The target is an ArsR-type helix-turn-helix domain, a fold common in bacterial transcriptional regulators. The site spans its β-strands, the adjoining loops and parts of the flanking helices, and the binder is an antibody Fv.

Target sequence: MENDYKALTNSAELLKVLAHPVRLCIVRGLLDNGGCNVTFMQNCLDMPQSTISQHLQKLRSVGIIEGERNGLEINYRVVNNKVEKIIKALEI

Starting Fv: VH: QVQLQQWGAGLLKPSETLSLTCAVYGGSVDDYRWSWIRQPPGKGLEWIGEIAPGVYENYNPSLKSRVTMSVDTSKNQFSLKVSSVTAADTAVYFCARKDLRRNGMDVWGKGTTVTVSS VL: QSVLTQPPSASGTPGQRVSISCSGSSSNIANLFVWWYQQLPGTAPKLLIFNNNRRPSGVPDRFSGSKSGTSASLAISGLRSEDEADYYCAARDFSLRANVFGTGTKVTVL

Co-folded model of the target and the binder:
């Protein structure tokens, strides 16, 4: 095995951020709906805005999702092509 | 600069199966979602379905029982079949690429006219 | 009956602003993204606006998209003769689990 594991830091951080049931559910929903606003996520997941915003910030920090402002709302979408393949491989 | 070239039989009788193919140039069929859309004469656009190879398939509920989409990765092509056609399936059929980031159909084929005799 | 309803037509003179509405619902426009497509006569549609209000490269900034509540709007400022086309909104519908096009609007330049 090669001794270049530091080159895997970004991939490992991506997987670490996905390793949460709420964040997996958010990503799966964003992929199925092509993106959505926070109000939609709150209603679907029955969670407070502050909790959802914390999860969204973690997903953003590793480049899984991006937000776009539309008036007083922010709409999120998945922007990482490999994440769709990861979700499929998990069969969820 | 992805380009799509589409082809298939243009004249069908009722009960036959419509079969269309779309070839992808300048990109890989594995990297995107791929869509079929149709437009009856003088009418608006109707989404038929979309496919991401090995990952995802989604079809218009009103057509789902008669529609199959497939991908041939060795030829870099994707295809549409519509079974048991009637005159209502007469339309121009378009293939399109759907980008994950834009979530819209950003590259389109030129269209294939399909006529089903009455 | 239509999931996304547009006026059948709109018109203006060169230089004017034309707006096209797209009426949807809570299962699509209110919470999910909206797209707009331009279809010039005899051609395939072209992506004009994505993700509510973004323009692809090569689309002039006189085209703009917006939405409020369950409705979306495409505005064409500085109307030109080459803008004469059919315009379609589109959105994902959560309840149908399907992508949907609007009924279409023919824009005529007078």
């Amino acid at each position: 095995m090669e001794n270049d594991y530091k080159a895997l830091t970004n991939s490992a951080e991506l997987l670490k951020v996905l390793a949460h049931p709420v964040r997996l559910c958010i990503v799966r929903g964003l992929l199925d709906n092509g993106g959505c606003n926070v109000t939609f996520m709150q209603n679907c997941l029955d969670m407070p805005q502050s909790t959802i915003s914390q999860h969204l910030q973690k997903l953003r920090s590793v480049g899984i999702i991006e937000g776009e402002r539309n008036g007083l709302e922010i709409n999120y979408r998945v922007v990482n092509n490999k994440v769709e393949k990861i979700i499929k491989a998990l069969e969820i | 600069q992805v380009q799509l070239q589409q082809w298939g039989a243009g004249l069908l009788k009722p009960s036959e199966t419509l079969s269309l193919t779309c070839a992808v140039y300048g990109g890989s069929v594995d990297d995107y979602r791929w869509s079929w859309i149709r437009q009856p004469p003088g009418k608006g656009l109707e989404w038929i379905g979309e496919i991401a190879p090995g990952v995802y398939e989604n079809y218009n509920p009103s057509l789902k029982s008669r529609v199959t989409m497939s991908v041939d990765t060795s030829k870099n092509q994707f295809s549409l079949k519509v079974s048991s056609v009637t005159a209502a399936d007469t339309a121009v059929y378009f293939c399109a690429r759907k980008d994950l980031r834009r979530n819209g159909m950003d590259v389109w084929g030129k269209g294939t006219t399909v006529t089903v005799s009455s | 009956q239509s999931v996304l309803t547009q006026p059948p037509s709109a018109s203006g003179t060169p230089g004017q602003r034309v707006s096209i509405s797209c009426s949807g619902s809570s299962s699509n426009i209110a919470n999910l993204f909206v797209w707009w497509y331009q279809q010039l006569p005899g051609t395939a549609p072209k992506l004009l606006i994505f993700n509510n209000n973004r323009r692809p490269s090569g689309v002039p900034d006189r085209f703009s998209g917006s939405k409020s509540g369950t409705s979306a709007s495409l505005a064409i400022s500085g109307l030109r003769s080459e803008d004469e086309a059919d315009y379609y909104c589109a959105a994902r519908d959560f309840s149908l689990r399907a992508n949907v096009f609007g009924t279409g609007t023919k824009v005529t330049v007078l």

Every structure and binding outcome here is a computed prediction, with nothing measured. Numbering runs sequentially along each chain, not by an antibody scheme. Binder residues carry VH or VL, and unprefixed residues belong to the target. Each step modifies the current lead, initially the starting Fv.

The first step combines VH N103Q with VL L32W and F94Y, and what they do to predicted binding is weaken it greatly. In the lead, VH Asn103 hydrogen-bonds to the Gly34 backbone, VL Leu32 rests against Asn33, Cys36 and Phe40, and VL Phe94 also meets Phe40. Every replacement is larger, so crowding is plausible, but the variant cannot be placed reliably enough to tell.

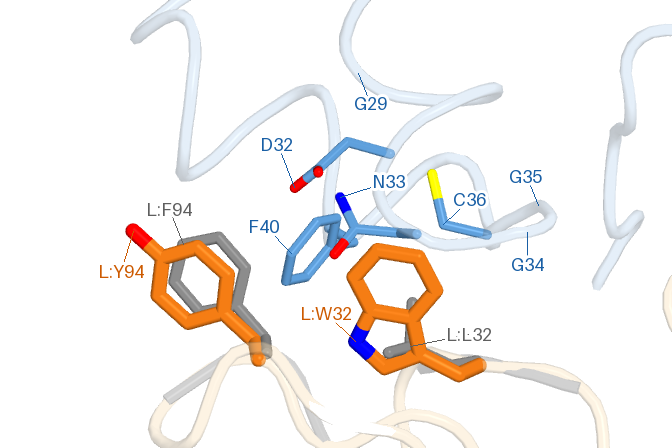
VL L32W and F94Y laid onto the earlier design's pose near Asn33, Cys36 and Phe40, with old side chains gray, new ones orange and target residues blue. Here and below, any dashes link polar atoms that lie close in one sampled model; a bond that most other predictions lack is treated as absent in the text.

Bearing VH V55I and VL R54K, the Fv is predicted to bind about as strongly, and the lead stays. In CDR-H2, VH Ile55 lies against Glu84 and Lys88 as valine does, adding a backbone hydrogen bond to Lys88. In CDR-L2, VL Lys54 gives up the salt bridge to Glu68 but also escapes the like charge of Arg77. Gains and losses may cancel.

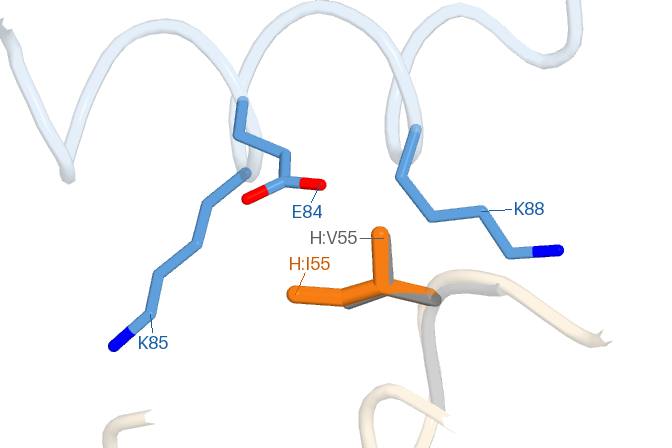
VH V55I beside target Glu84, Lys85 and Lys88.

The effect of VH D31N with VL N53K is improved modelled engagement, making this the current lead. Both original residues only graze the target. Now VH Asn31 in CDR-H1 hydrogen-bonds to Lys85, and VL Lys53 in CDR-L2 to the Arg69 backbone. Either bond, or both, could account for the gain.

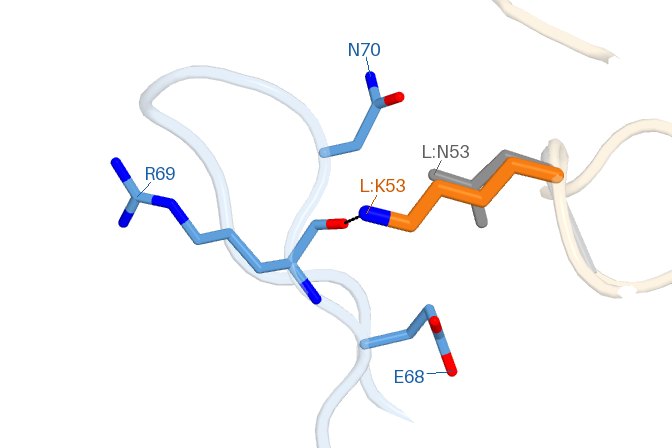
VL N53K beside target Glu68, Arg69 and Asn70.

Once VH N31D and VL N31Y are made, the predicted interaction is roughly preserved, and neither is kept. VH Asp31 trades the Lys85 bond for a backbone hydrogen bond to Asn81. In CDR-L1, VL Tyr31 retains the main-chain pairing with Asn37, loses the side-chain bond to it and extends the packing to Thr39. VH Val55 also gains a backbone bond to Lys88. One mutation could be masking the other.

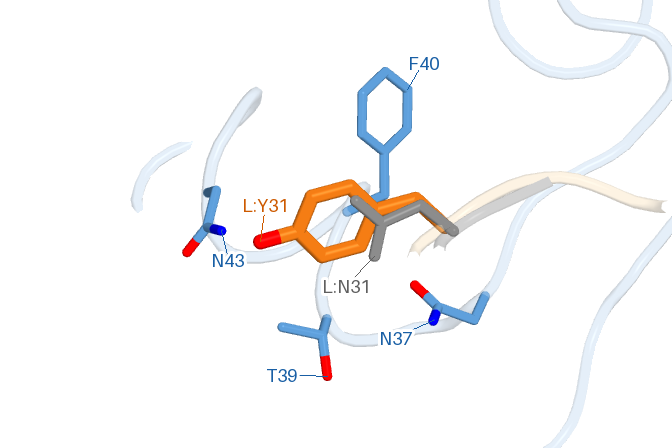
VL N31Y beside target Asn37, Thr39 and Phe40.

Within VL, the F33A, N51D and F94L mutations sharply decrease predicted affinity and are discarded. In the lead, VL Phe33 of CDR-L1 lies across Gly35, Glu68, Asn75 and Arg77, VL Asn51 brushes Glu68 and Arg77, and VL Phe94 meets Phe40. Removing those rings probably costs buried surface, though the variant yields no trustworthy pose to inspect.

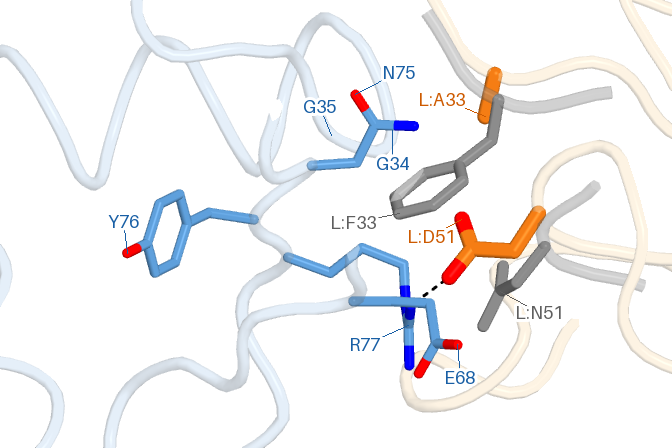
VL F33A and N51D near target Gly35, Glu68, Asn75 and Arg77.

What VH G54A and L100V with VL R92Q do to computed binding is weaken it, so the lead stands. In CDR-H3, the shorter VH Val100 holds Val78 and Asn81 but lets go of Asn80. In CDR-L3, VL Gln92 bonds to the Asp32 and Gly34 backbones but lacks arginine's salt bridge to Asp32, and VL Leu32 slips off Asn33. VH position 54 stays peripheral, making the other mutations likelier causes.

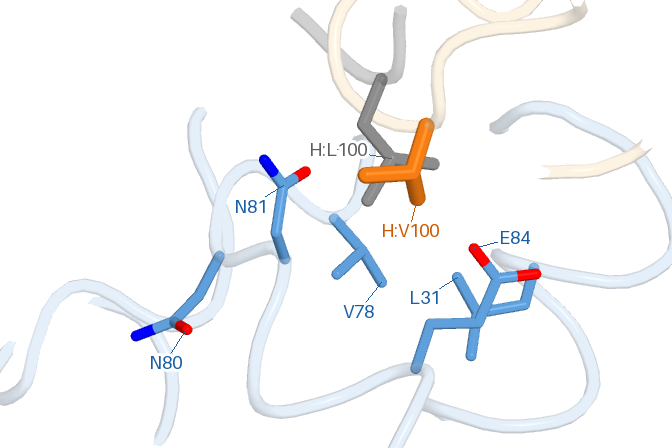
VH L100V among target Val78, Asn80 and Asn81.

Carrying VH V29I and VL A30R, the Fv is predicted to bind more strongly and becomes the current lead. VL Arg30 in CDR-L1 keeps its backbone bond to Asn37 and reaches Glu73 with a salt bridge, although the bridge from VL Arg92 to Asp32 lapses. VH position 29 makes no lasting target contact either way. The new charge pair is the natural explanation, but an indirect VH contribution remains possible.

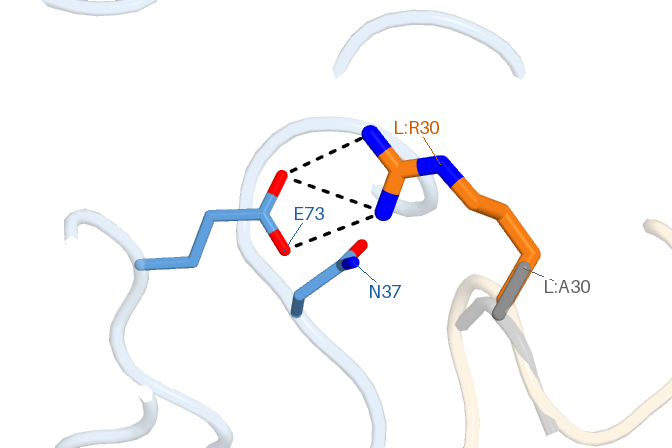
VL A30R with target Asn37 and Glu73.

With VH R33Y plus VL F33V and R97K, modelled engagement falls far below the lead's, and all are dropped. VH Tyr33 in CDR-H1 cannot reproduce arginine's salt bridge to Glu84. VL Val33 retains Gly35 and Asn75 but misses Glu68 and Arg77, and VL Lys97 loses a faint contact with Asp32. The VL Arg30 bridge and VH Leu100's contact with Val79 also go, and new VL contacts with Phe40 and Glu68 apparently do not compensate.

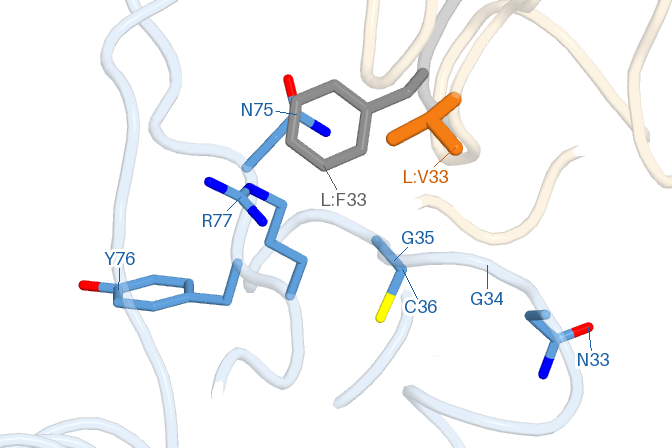
VL F33V beside target Gly35, Asn75 and Arg77.

Once VH V55I, VL N31Y and VL N51L are made, the predicted interaction is strengthened, giving a new lead. VH Ile55 stays on Glu84 and Lys88, and VL Tyr31 again exchanges a side-chain bond to Asn37 for packing against Thr39. VL Leu51 in CDR-L2 meets Arg77 as asparagine does, perhaps better suiting its aliphatic stem. The first two mutations appeared in neutral steps, but with other partners, so the leucine cannot take sole credit.

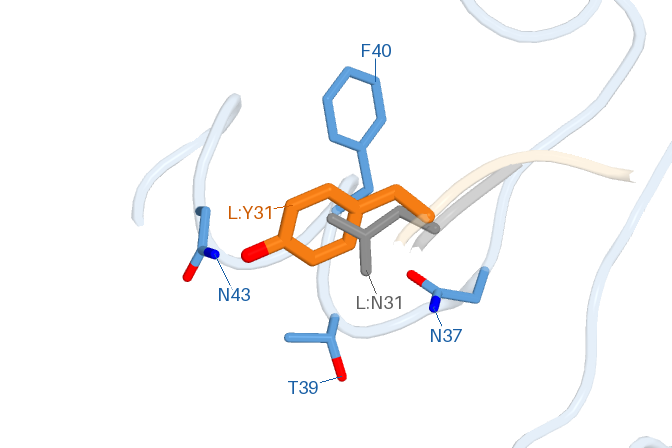
VL N31Y with target Asn37, Thr39, Phe40 and Asn43.

Within VL, the R30A and K53N reversions greatly decrease expected affinity, and the lead is unchanged. VL Ala30 keeps the backbone bond to Asn37 but forfeits the Glu73 bridge, while VL Asn53 no longer bonds to Arg69. This suggests that at least one of these long, basic side chains contributes to the earlier gains.

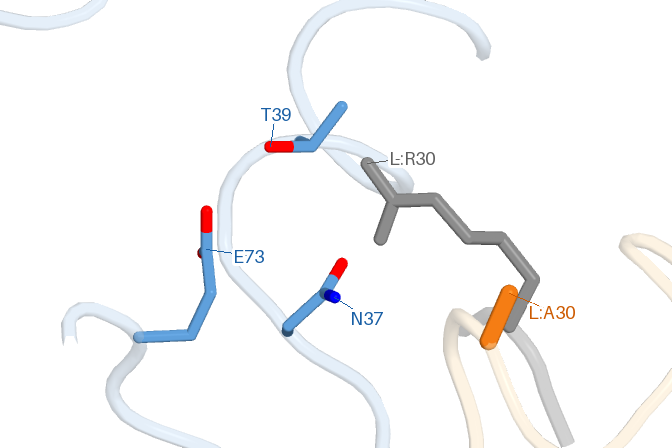
VL R30A near target Asn37, Thr39 and Glu73.

What VH L100D with VL L32M and F33N does to predicted binding is weaken it severely, and the set is rejected. The lead's VH Leu100 nestles against Val78, Val79 and Asn81, VL Leu32 against Asn33 and Cys36, and VL Phe33 across Gly35 and the strands. No dependable pose emerges for the variant, but burying a carboxylate or amide in place of hydrocarbon would probably carry a desolvation cost.

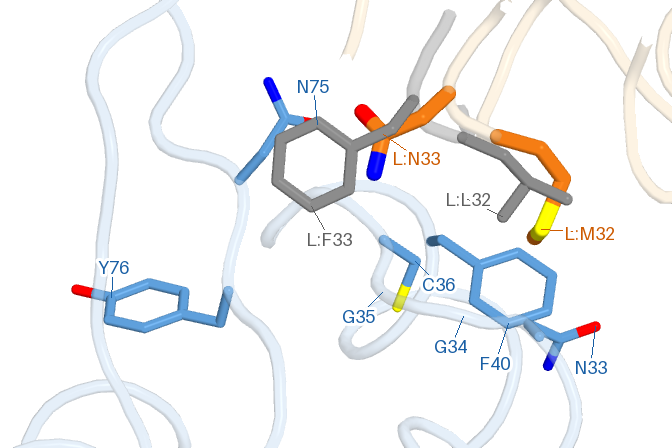
VL F33N and L32M near target Asn33, Gly35, Cys36 and Asn75.

Bearing VH D30E, I55N and L100Y, the Fv is predicted to bind far less strongly, so the lead holds. VH Glu30 merely skims Lys85, and VH Asn55 surrenders isoleucine's packing against Glu84 and Lys88. VH Tyr100 keeps Val79 and Asn81 but loses Val78, perhaps because a flat ring fits differently from a branched chain.

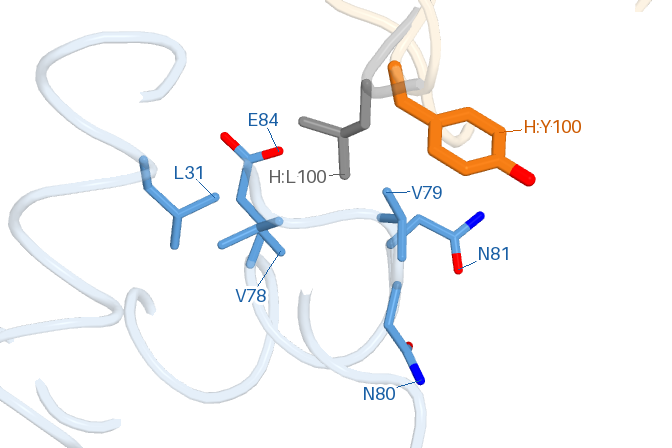
VH L100Y among target Val78, Val79 and Asn81.

The effect of VH L100I with VL R92T is reduced modelled engagement, and neither is adopted. VH Ile100 holds Val78 but loses Val79 and Asn81, which hints that branching matters even at equal size. VL Thr92 still touches Asn33 but seems too short to bond to the Asp32 backbone. Either loss could be responsible.

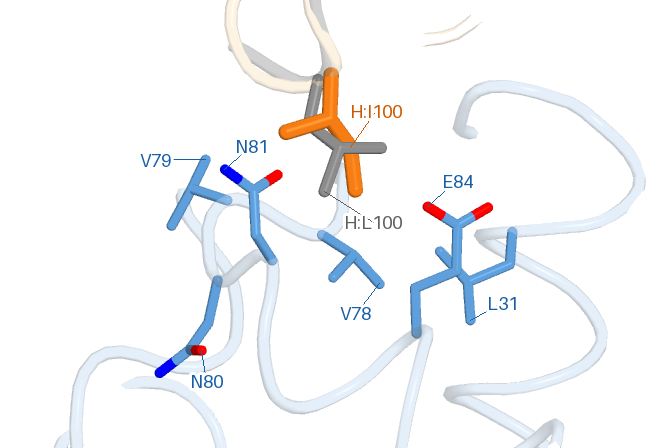
VH L100I among target Val78, Val79 and Asn81.

Once VH I55L, VH L100R and VL L51N are made, the predicted interaction is badly undermined, leaving the lead in place. VH Leu55 adds contact with Lys85, and VH Arg100 forms a salt bridge to Glu84 but abandons Val78 and Val79. VL Asn51 loosens from Arg77, while VH Asn31 comes off Asn81 and VH Arg101 off Val79. The new charge pair appears a poor exchange for so much packing.

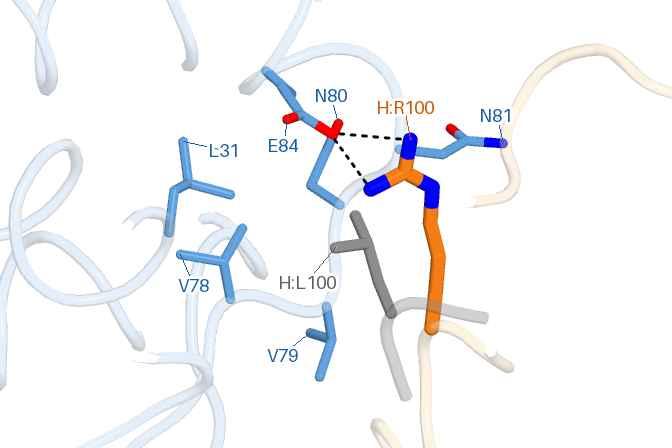
VH L100R with target Val78, Val79, Asn81 and Glu84.

Within the Fv, VH G54N and VL R54Y decrease computed affinity and are not kept. VH Asn54, like glycine, hardly meets Lys88. VL Tyr54 replaces the Glu68 salt bridge with a hydrogen bond and removes the like charge near Arg77. Lysine also lost that bridge, in a neutral step, so the contacts do not settle the cause; the VH loop may prefer glycine's flexibility.

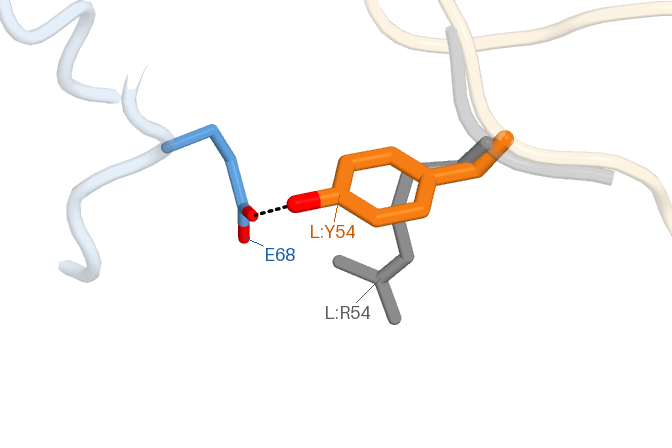
VL R54Y beside target Glu68.

Carrying VH I55V with VL N52T and K53N, the Fv is expected to bind less strongly, and the lead stays. VH Val55 keeps Glu84 but loses Lys88. VL Thr52 settles against Asn70 as framework residue VL Lys67 leaves it, and VL Leu51 picks up Glu68. Here VL Asn53 retains the bond to the Arg69 backbone, so the decline may instead reflect altered packing or lost charge.

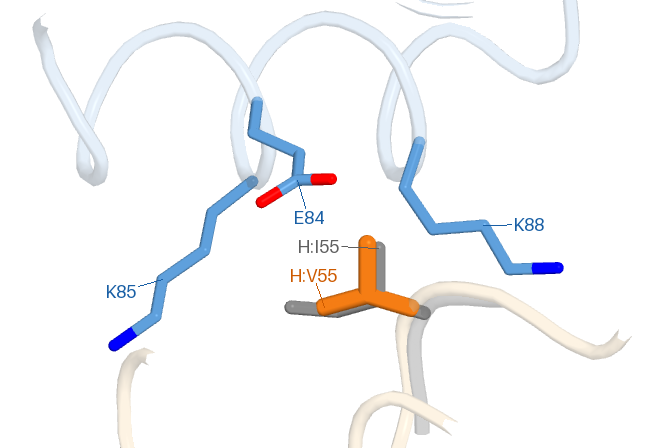
VH I55V beside target Glu84, Lys85 and Lys88.

What VH L100P and R101S with VL Y31F do to predicted binding is weaken it, and they are set aside. VH Pro100 manages only a glancing contact with Val78. VH Ser101 keeps the backbone bond to Arg77 but loses arginine's bridge to Glu66 and contact with Val79. VL Phe31 preserves the main-chain pairing and its hold on Thr39 and Phe40, while no longer resting against Asn37. The CDR-H3 losses look larger, though no mutation is isolated.

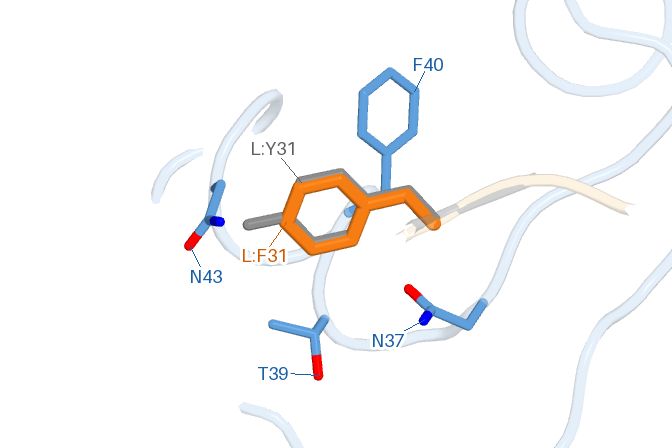
VL Y31F with target Asn37, Thr39 and Phe40.

The best design is therefore the lead from the ninth step, carrying VH V29I, D31N and V55I with VL A30R, N31Y, N51L and N53K. It is predicted to bind far better than the starting Fv, with a confidently modelled interface.

Final Fv: VH: QVQLQQWGAGLLKPSETLSLTCAVYGGSIDNYRWSWIRQPPGKGLEWIGEIAPGIYENYNPSLKSRVTMSVDTSKNQFSLKVSSVTAADTAVYFCARKDLRRNGMDVWGKGTTVTVSS VL: QSVLTQPPSASGTPGQRVSISCSGSSSNIRYLFVWWYQQLPGTAPKLLIFLNKRRPSGVPDRFSGSKSGTSASLAISGLRSEDEADYYCAARDFSLRANVFGTGTKVTVL

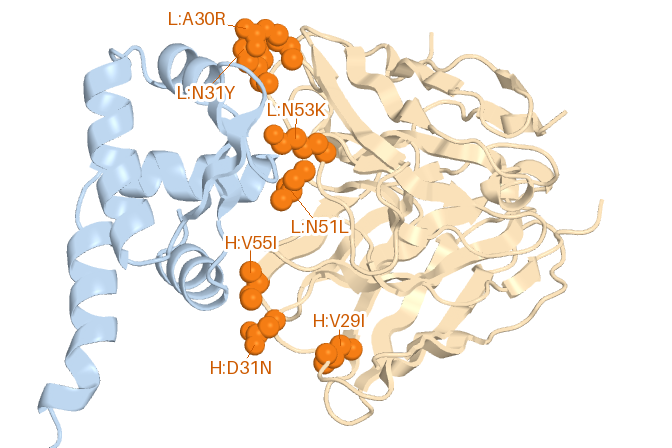
The final complex, with the target pale blue, the binder pale orange and side chains that differ from the start as orange spheres.

Because the mutations come in groups, preferences at single positions are inferences. At the centre, the predictions favor nonpolar packing: phenylalanine at VL 33 across Gly35 and the strands, and leucine at VH 100 against Val78, Val79 and Asn81. Every variant replacing either fares worse. Around them, they favor VL Tyr31 and Phe94 on Phe40, VL Leu32 on Asn33 and Cys36, VL Leu51 on Arg77, and VH Ile55 along Glu84 and Lys88.

For the target's acidic residues, the predictions favor arginines: VL 30 for Glu73, VH 33 for Glu84, VH 101 for Glu66 and, less decisively, VL 54 for Glu68. Exposed target backbone suits hydrogen-bonding side chains, with VL Lys53 at Arg69, VL Arg92 at Asp32 and VH Asn103 at Gly34, while VH Asn31 offers Lys85 a polar partner. The models argue against shrinking VL Phe33, reshaping or charging VH Leu100, shortening the basic side chains, or enlarging several residues at once along the stretch from Asn33 to Phe40.